The target is RNA 2',3'-cyclic phosphodiesterase from Bacillaceae; the sequence shown may be one domain of it.

Target sequence: MGRKPHYFLAIGLPDETKRELYLNKEKIKSHFPFKTWVYEQDYHITLAFLGSIEDPQQLLALIEKVSTIAEQYNRFRLELTSFGTFGQDEHPRILWYGIHKNETLFLLQKDIYKACIELGFLLDTRPYSPHITIGRKWKGEKIFNIKALNNASWLLNNHKVFKVNQLSLYQTDIESIPKYKPIKFFSLENNRQ

Starting binder, a 63-residue minibinder: MRISRAVRRRVERRLRRFFGDDPTAEEIANIVELFQQFAADFPDFDDDDLDDILDAFFDEYFS

Structure prediction before any mutation:
Amino acid sequence: MGRKPHYFLAIGLPDETKRELYLNKEKIKSHFPFKTWVYEQDYHITLAFLGSIEDPQQLLALIEKVSTIAEQYNRFRLELTSFGTFGQDEHPRILWYGIHKNETLFLLQKDIYKACIELGFLLDTRPYSPHITIGRKWKGEKIFNIKALNNASWLLNNHKVFKVNQLSLYQTDIESIPKYKPIKFFSLENNRQ
Amino acid sequence: MRISRAVRRRVERRLRRFFGDDPTAEEIANIVELFQQFAADFPDFDDDDLDDILDAFFDEYFS
Repeated sequence: MGRKPHYFLAIGLPDETKRELYLNKEKIKSHFPFKTWVYEQDYHITLAFLGSIEDPQQLLALIEKVSTIAEQYNRFRLELTSFGTFGQDEHPRILWYGIHKNETLFLLQKDIYKACIELGFLLDTRPYSPHITIGRKWKGEKIFNIKALNNASWLLNNHKVFKVNQLSLYQTDIESIPKYKPIKFFSLENNRQ
Repeated sequence: MRISRAVRRRVERRLRRFFGDDPTAEEIANIVELFQQFAADFPDFDDDDLDDILDAFFDEYFS
């Protein structure tokens, strides 16, 4: 998989939320065999995947536009819901943690999407589905049972509500642990006015 | 169009399996174009590698 780094814009998670996701993931791993797992440091909520950026002027313009957008938003709160999957229900490709619908998040993502299109990025045109990826590729011999996972008595739920203070531009290095390097932070406003 | 027919079919299949709906022709074309940009990093890529590279693409772009 050696190739050029890719970039994406995302919301990082607070350390206590990442730690709780990690602790839950270690228990999930014991009962629900997926092939690969996201590292604690790599948990995030994607806003837009950008791919390669070979033009330095495109990168500088992106940073400027995203900074301007971030200044228009007050810091806000998100709440995690429950686990879900992408792929076949019985043999899922992605295990994720869901996010309660939040109008500010969707407006922010819409502004980010529009800015990226205006800068010439090719983006996924499907509707935004915010989530936190936990693991990939079901490998169990039995059918995956999402209800058993979501009803597990050992799940921790102490840090499911958190404040979003900033967004970040990440660069991927798939050969590293952690895989995602934040290269720029964009602070949201702390009570506009 | 010629080389992308096999890619297009595999992308369509993955979109159905990954998201559970019938993708439109425009959605498939969009994802094929994204994949072609992704795959440009694999100059020795051939048909035997296609499914592995598509799997990596879907993991990166949609997770």

No binder described here has been made or tested; the structures and the effects on binding are all computed.

## Trial 1: Y61Q

The starting design is the first current lead. Its Y61 sits near the end of the binder's third helix, where the aromatic ring rests against F49, a strand residue of the target. The substitution puts glutamine there, which is shorter, uncharged and polar.

The Y61Q variant is thought to leave this binder far better able to bind the target, so it becomes the current lead. In the model, Q61 makes only slight contact with the target's F49 and D124. The contacts therefore don't explain the predicted gain: the new residue touches F49 less than the tyrosine did. A polar side chain may simply suit this edge of the interface better, but that is a guess.

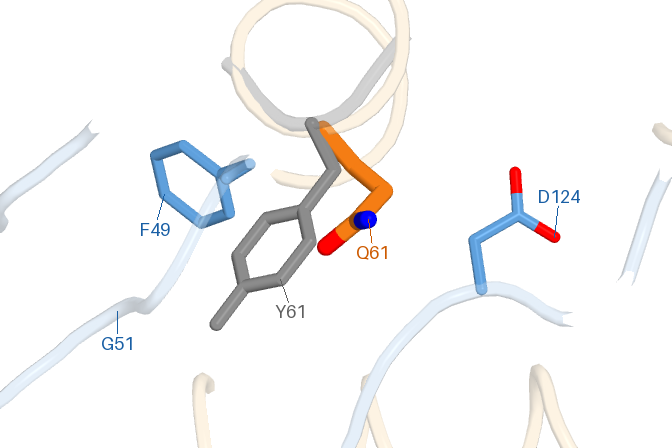
Close-up of Y61Q near the target's F49, G51 and D124, with the old side chain in gray, the new one in orange and the target's residues in blue. The close-ups each come from a single predicted structure, whose polar contacts are dashed; the text goes by what most predictions agree on, which may be fewer bonds.

## Trial 2: L34E

L34 lies on the binder's second helix and nestles against three consecutive residues of a target loop: L122, L123 and D124. The substitution swaps this greasy side chain for a negatively charged one.

Should L34E be adopted, the target is expected to be held far more weakly. The current lead stays as it was. The model no longer places the binder on the target with any confidence, so there are no new contacts to read. A likely reason is that a charged glutamate is a poor partner for the two leucines that L34 covers.

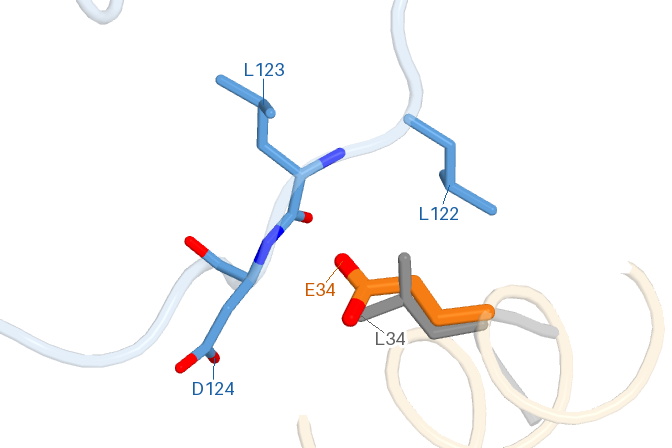
Close-up of L34E, laid onto the earlier design's pose, beside the target's L122, L123 and D124.

## Trial 3: E33D

E33 is next to L34 on helix 2, and its side chain lies against the target's L122. Aspartate keeps the negative charge but is one carbon shorter.

Our calculations indicate that E33D is roughly neutral toward complex formation with the target, and the current lead is kept. D33 now only grazes L122, while elsewhere the binder's D41 picks up a hydrogen bond to the target's S52. The small loss of contact at position 33 appears to matter little, perhaps because an acidic side chain has little to gain from a leucine in the first place.

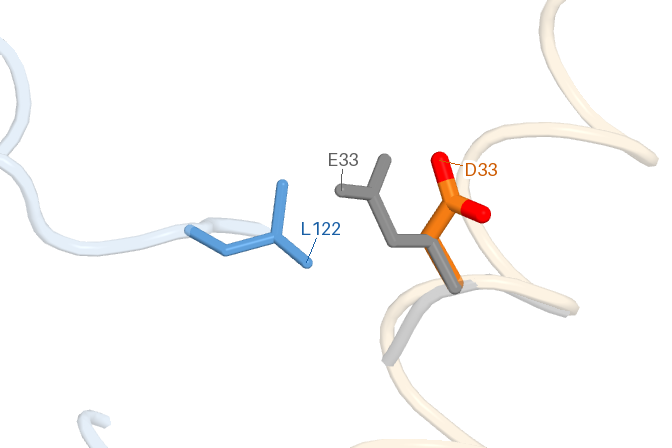
Close-up of E33D beside the target's L122.

## Trial 4: D41Y

D41 is at the far end of helix 2. In the current lead it forms a salt bridge with the target's K4, lies against that same lysine, and hydrogen-bonds to H6. The substitution brings in tyrosine, which is larger, aromatic and uncharged.

Benchmarked against the current lead, the D41Y variant is predicted to rank lower for binding, and it is not carried forward. Y41 still lies against K4 and also reaches S52, but the salt bridge and the hydrogen bond to H6 are gone. Elsewhere, the backbone of the binder's F62 gains a hydrogen bond to H131. The likeliest reading is that added surface contact does not make up for the lost negative charge beside a lysine.

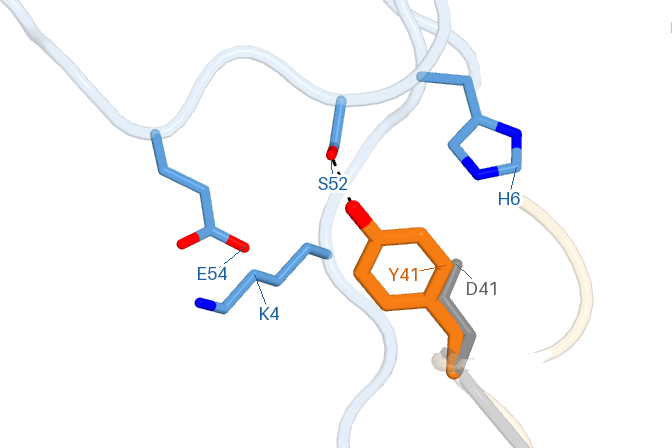
Close-up of D41Y among the target's K4, H6, S52 and E54.

## Trial 5: R17N

R17 sits on the binder's first helix, at the rim of the interface, where it makes only light contact with G87 and Q88 in a target loop. Asparagine is shorter and carries no charge.

The R17N variant, modelled in complex with the target, is seemingly little different as a binder. The current lead remains in place. N17 has the same light contact with G87 and Q88. Since the arginine did so little here, removing its length and charge probably costs little.

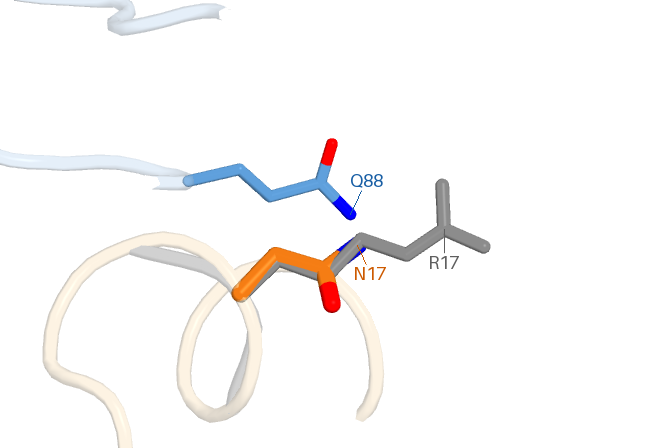
Close-up of R17N beside the target's Q88.

## Trial 6: E60W

E60, on helix 3, hydrogen-bonds to the target's H6 and lies against both H6 and F49. Tryptophan replaces this acidic side chain with a large aromatic one.

Taken alone, the E60W variant may well bind the target far less tightly than the current lead, which is retained. W60 still covers H6 and F49, so contact with those residues survives, but the hydrogen bond to H6 does not. The backbone of the binder's S63 also loses its hydrogen bond to T46. The result suggests that the polar, charged character of glutamate matters more here than aromatic bulk.

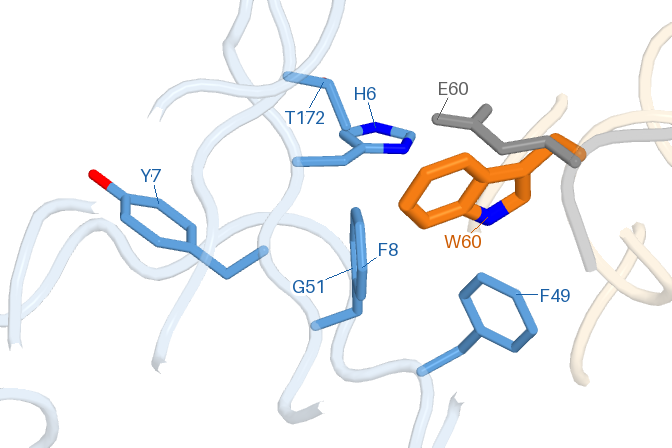
Close-up of E60W among the target's H6, Y7, F8, F49, G51 and T172.

## Trial 7: F18V

F18 is a main contact of helix 1. Its ring is set against the target's F86, R93 and I94, and its backbone shares a hydrogen bond with the backbone of G87. Valine is also hydrophobic, but much smaller and not aromatic.

The F18V variant is thought to leave this binder far less able to bind the target, and the current lead does not change. The backbone hydrogen bond to G87 persists, but V18 reaches only R93, leaving F86 and I94 uncovered. Nearby, the binder's F19 loses its contact with F86, and the backbone of S63 switches its hydrogen bond from T46 to T133. The probable cause is size: valine is too small to fill the space the phenylalanine occupied.

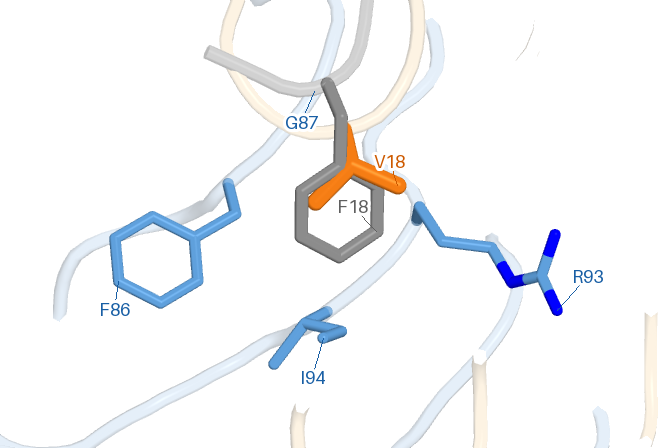
Close-up of F18V beside the target's F86, G87, R93 and I94.

## Trial 8: L34Q

This trial returns to L34, still set against the target's L122, L123 and D124. Glutamine is close in length to the glutamate of trial 2 but has no charge, so it helps separate the effect of charge from that of polarity.

Should L34Q be adopted, the target is expected to be held far more weakly, so the current lead stands. Once again the model finds no placement it can trust. Because the uncharged side chain fares as badly as the charged one did, polarity alone seems enough to spoil this position.

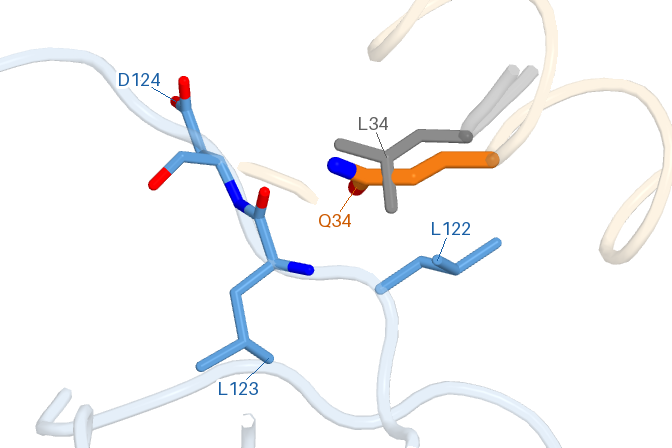
Close-up of L34Q, laid onto the earlier design's pose, beside the target's L122, L123 and D124.

## Trial 9: L34M

The same leucine is now replaced by methionine, which is hydrophobic and of similar size, but unbranched and more flexible.

Our calculations indicate that L34M disfavors complex formation with the target, though less severely than either polar replacement. The current lead is unchanged. M34 touches the same three residues, L122, L123 and D124. Elsewhere, the binder's N30 loses a hydrogen bond to T125, while I31 comes up against D124, D55 forms a salt bridge with R93, and S63 settles against T133. The listed contacts don't account for the drop; methionine's greater flexibility may contribute.

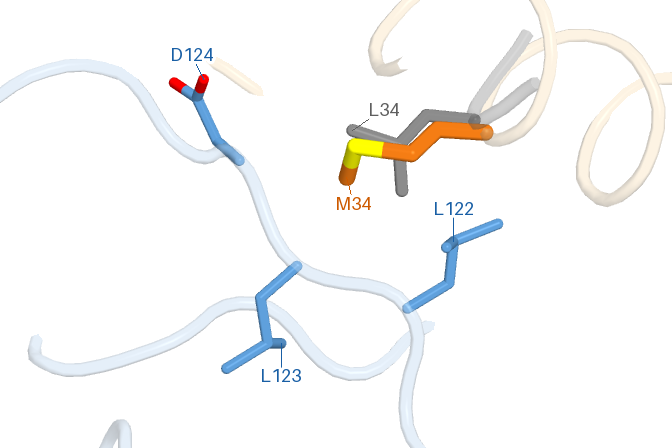
Close-up of L34M beside the target's L122, L123 and D124.

## Trial 10: S63D

S63 is the binder's last residue, in the loop after helix 3. Its backbone hydrogen-bonds to the target's T46 and its side chain to R136. Aspartate adds a negative charge at this end of the chain.

Benchmarked against the current lead, the S63D variant is predicted to rank higher for binding, and it becomes the new lead, carrying Y61Q/S63D. D63 keeps the backbone hydrogen bond to T46, forms a salt bridge with R136, and hydrogen-bonds to H44 and T133. Elsewhere, D41 gains a hydrogen bond to S52, and the backbone of F62 gains one to H131. A negative charge facing an arginine is the plausible reason for the improvement.

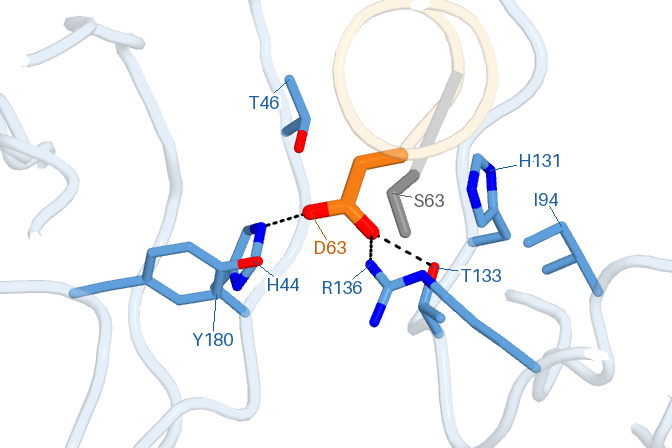
Close-up of S63D among the target's H44, T46, I94, H131, T133, R136 and Y180.

## Trial 11: R17F

R17 on helix 1 comes up again, lying against Q88 in the current lead. This time the replacement is phenylalanine, which trades the positive charge for an aromatic ring.

The R17F variant, modelled in complex with the target, is seemingly about as good a binder as the current lead, which is kept. F17 lies against Q88 just as the arginine did. At a distance, the binder's D55 gains a salt bridge with K137 and Q61 comes to rest on F49, without a clear predicted benefit. With only Q88 to touch, a hydrophobic ring probably has little to work with.

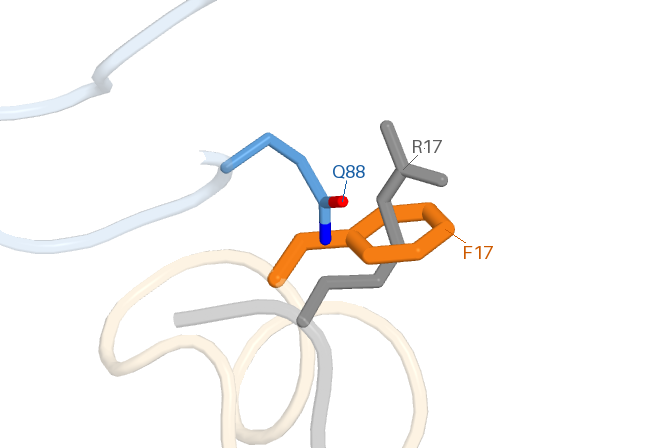
Close-up of R17F beside the target's Q88.

## Trial 12: I31L

I31 is on helix 2, one turn before L34, and makes only slight contact with the target's D124. Leucine has the same atoms as isoleucine, branched at a different point.

Taken alone, the I31L variant may well bind the target more tightly than the current lead. It is carried forward, giving Y61Q/S63D/I31L. L31 lightly touches D124 and now R126. Around it, F18 reaches G87 and P23 meets R126, but D21 and E27 lose their salt bridges with R126, F19 loses F86, and R14 comes close to the like-charged R93. These mixed changes don't explain the predicted gain.

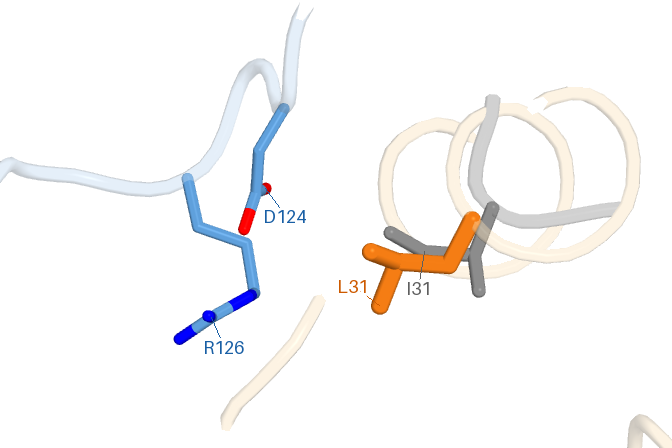
Close-up of I31L beside the target's D124 and R126.

## Trial 13: F58P

F58 lies within helix 3 and only brushes the target's R93 and I94. The substitution places proline in the middle of that helix.

The F58P variant is thought to leave this binder far less able to bind the target, and the current lead holds. No trustworthy placement emerges from the model. The lost contacts were slight, so the likelier reason is the helix itself: proline cannot make the usual backbone hydrogen bond and tends to break or bend helices. Helix 3 also carries D55, D59 and E60, which all face the target.

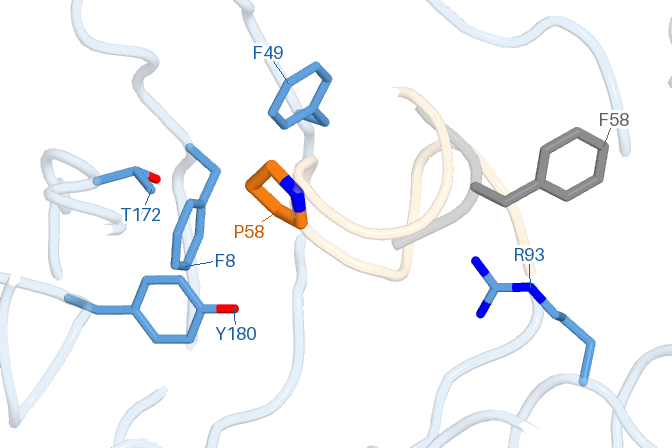
Close-up of F58P, laid onto the earlier design's pose, among the target's F8, F49, R93, T172 and Y180.

## Trial 14: R17N

The substitution from trial 5 is repeated, now on a lead that also carries S63D and I31L. Here R17 makes only light contact with Q88.

Should R17N be adopted, the target is expected to be held about equally tightly, and the current lead is kept. N17 lies a little more firmly against Q88, with no clear predicted benefit. This agrees with the earlier trials at position 17, where side chain identity seems to matter little.

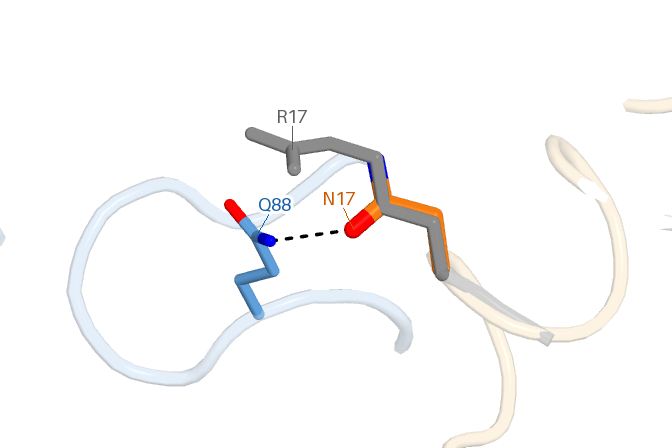
Close-up of R17N, on the later lead, beside the target's Q88.

## Trial 15: L34F

L34 still covers the target's L122, L123 and D124. Phenylalanine stays hydrophobic but is bulkier, with a flat aromatic ring.

Our calculations indicate that L34F strongly disfavors complex formation with the target, so the current lead is retained. The model gives no confident placement for this variant either. As F34 is hydrophobic, polarity cannot be the cause here; its larger size and different shape are the likely problem.

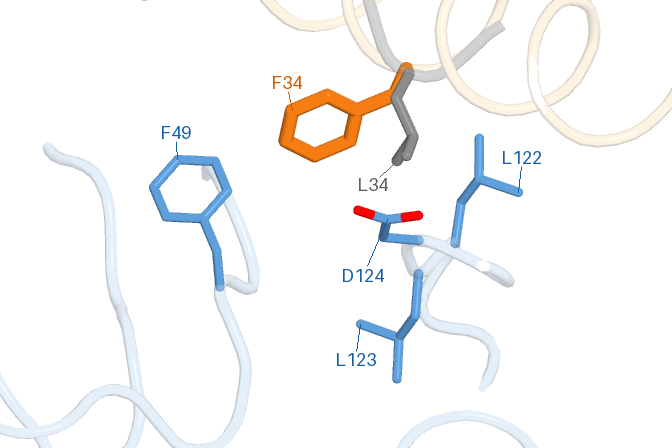
Close-up of L34F, laid onto the earlier design's pose, beside the target's F49, L122, L123 and D124.

## The overall best design

The best design overall combines Y61Q/S63D/I31L and is predicted to bind far better than the starting design.

Final binder: MRISRAVRRRVERRLRRFFGDDPTAEEIANLVELFQQFAADFPDFDDDDLDDILDAFFDEQFD

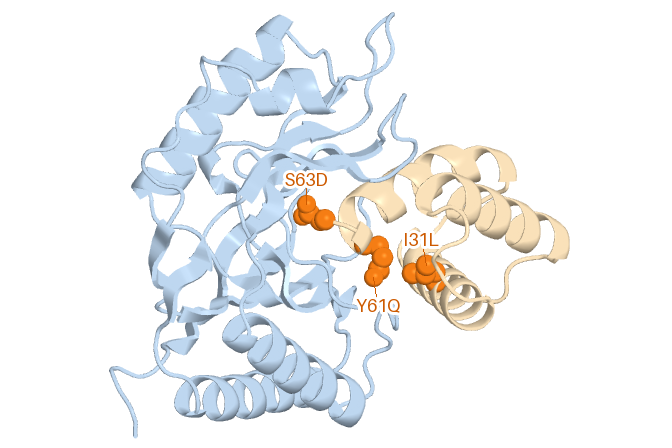
The whole final complex, with the target in pale blue, the binder in pale orange, and the side chains that differ from the start, at positions 31, 61 and 63, as orange spheres.

## What this target wants from a binder

The predictions favor a hydrophobic residue of just the right shape at binder position 34, against the target's L122, L123 and D124. Leucine does best there: glutamate, glutamine and phenylalanine all fare far worse, and even methionine loses ground. Position 18 favors a large aromatic side chain to cover F86, R93 and I94, since valine falls well short.

Much of the rest of the target's surface here is basic, and the predictions favor meeting it with acids. Aspartate at 63 faces R136, aspartate at 41 serves K4 and H6, and glutamate at 60 serves H6 and, in the final model, R3. Replacing either of the last two with a large aromatic residue is predicted to hurt. D55 and D59 also form salt bridges with basic target residues in the final model, but no trial changes them, so their importance is only inferred.

Glutamine at 61 and leucine at 31 are favored too, though their contacts don't show why. Position 17 tolerates asparagine or phenylalanine, and position 33 accepts aspartate for glutamate, so neither looks like a promising place to gain affinity. What the predictions advise against is polarity or extra bulk at 34, a small side chain at 18, loss of the acids at 41 and 60, and proline within helix 3.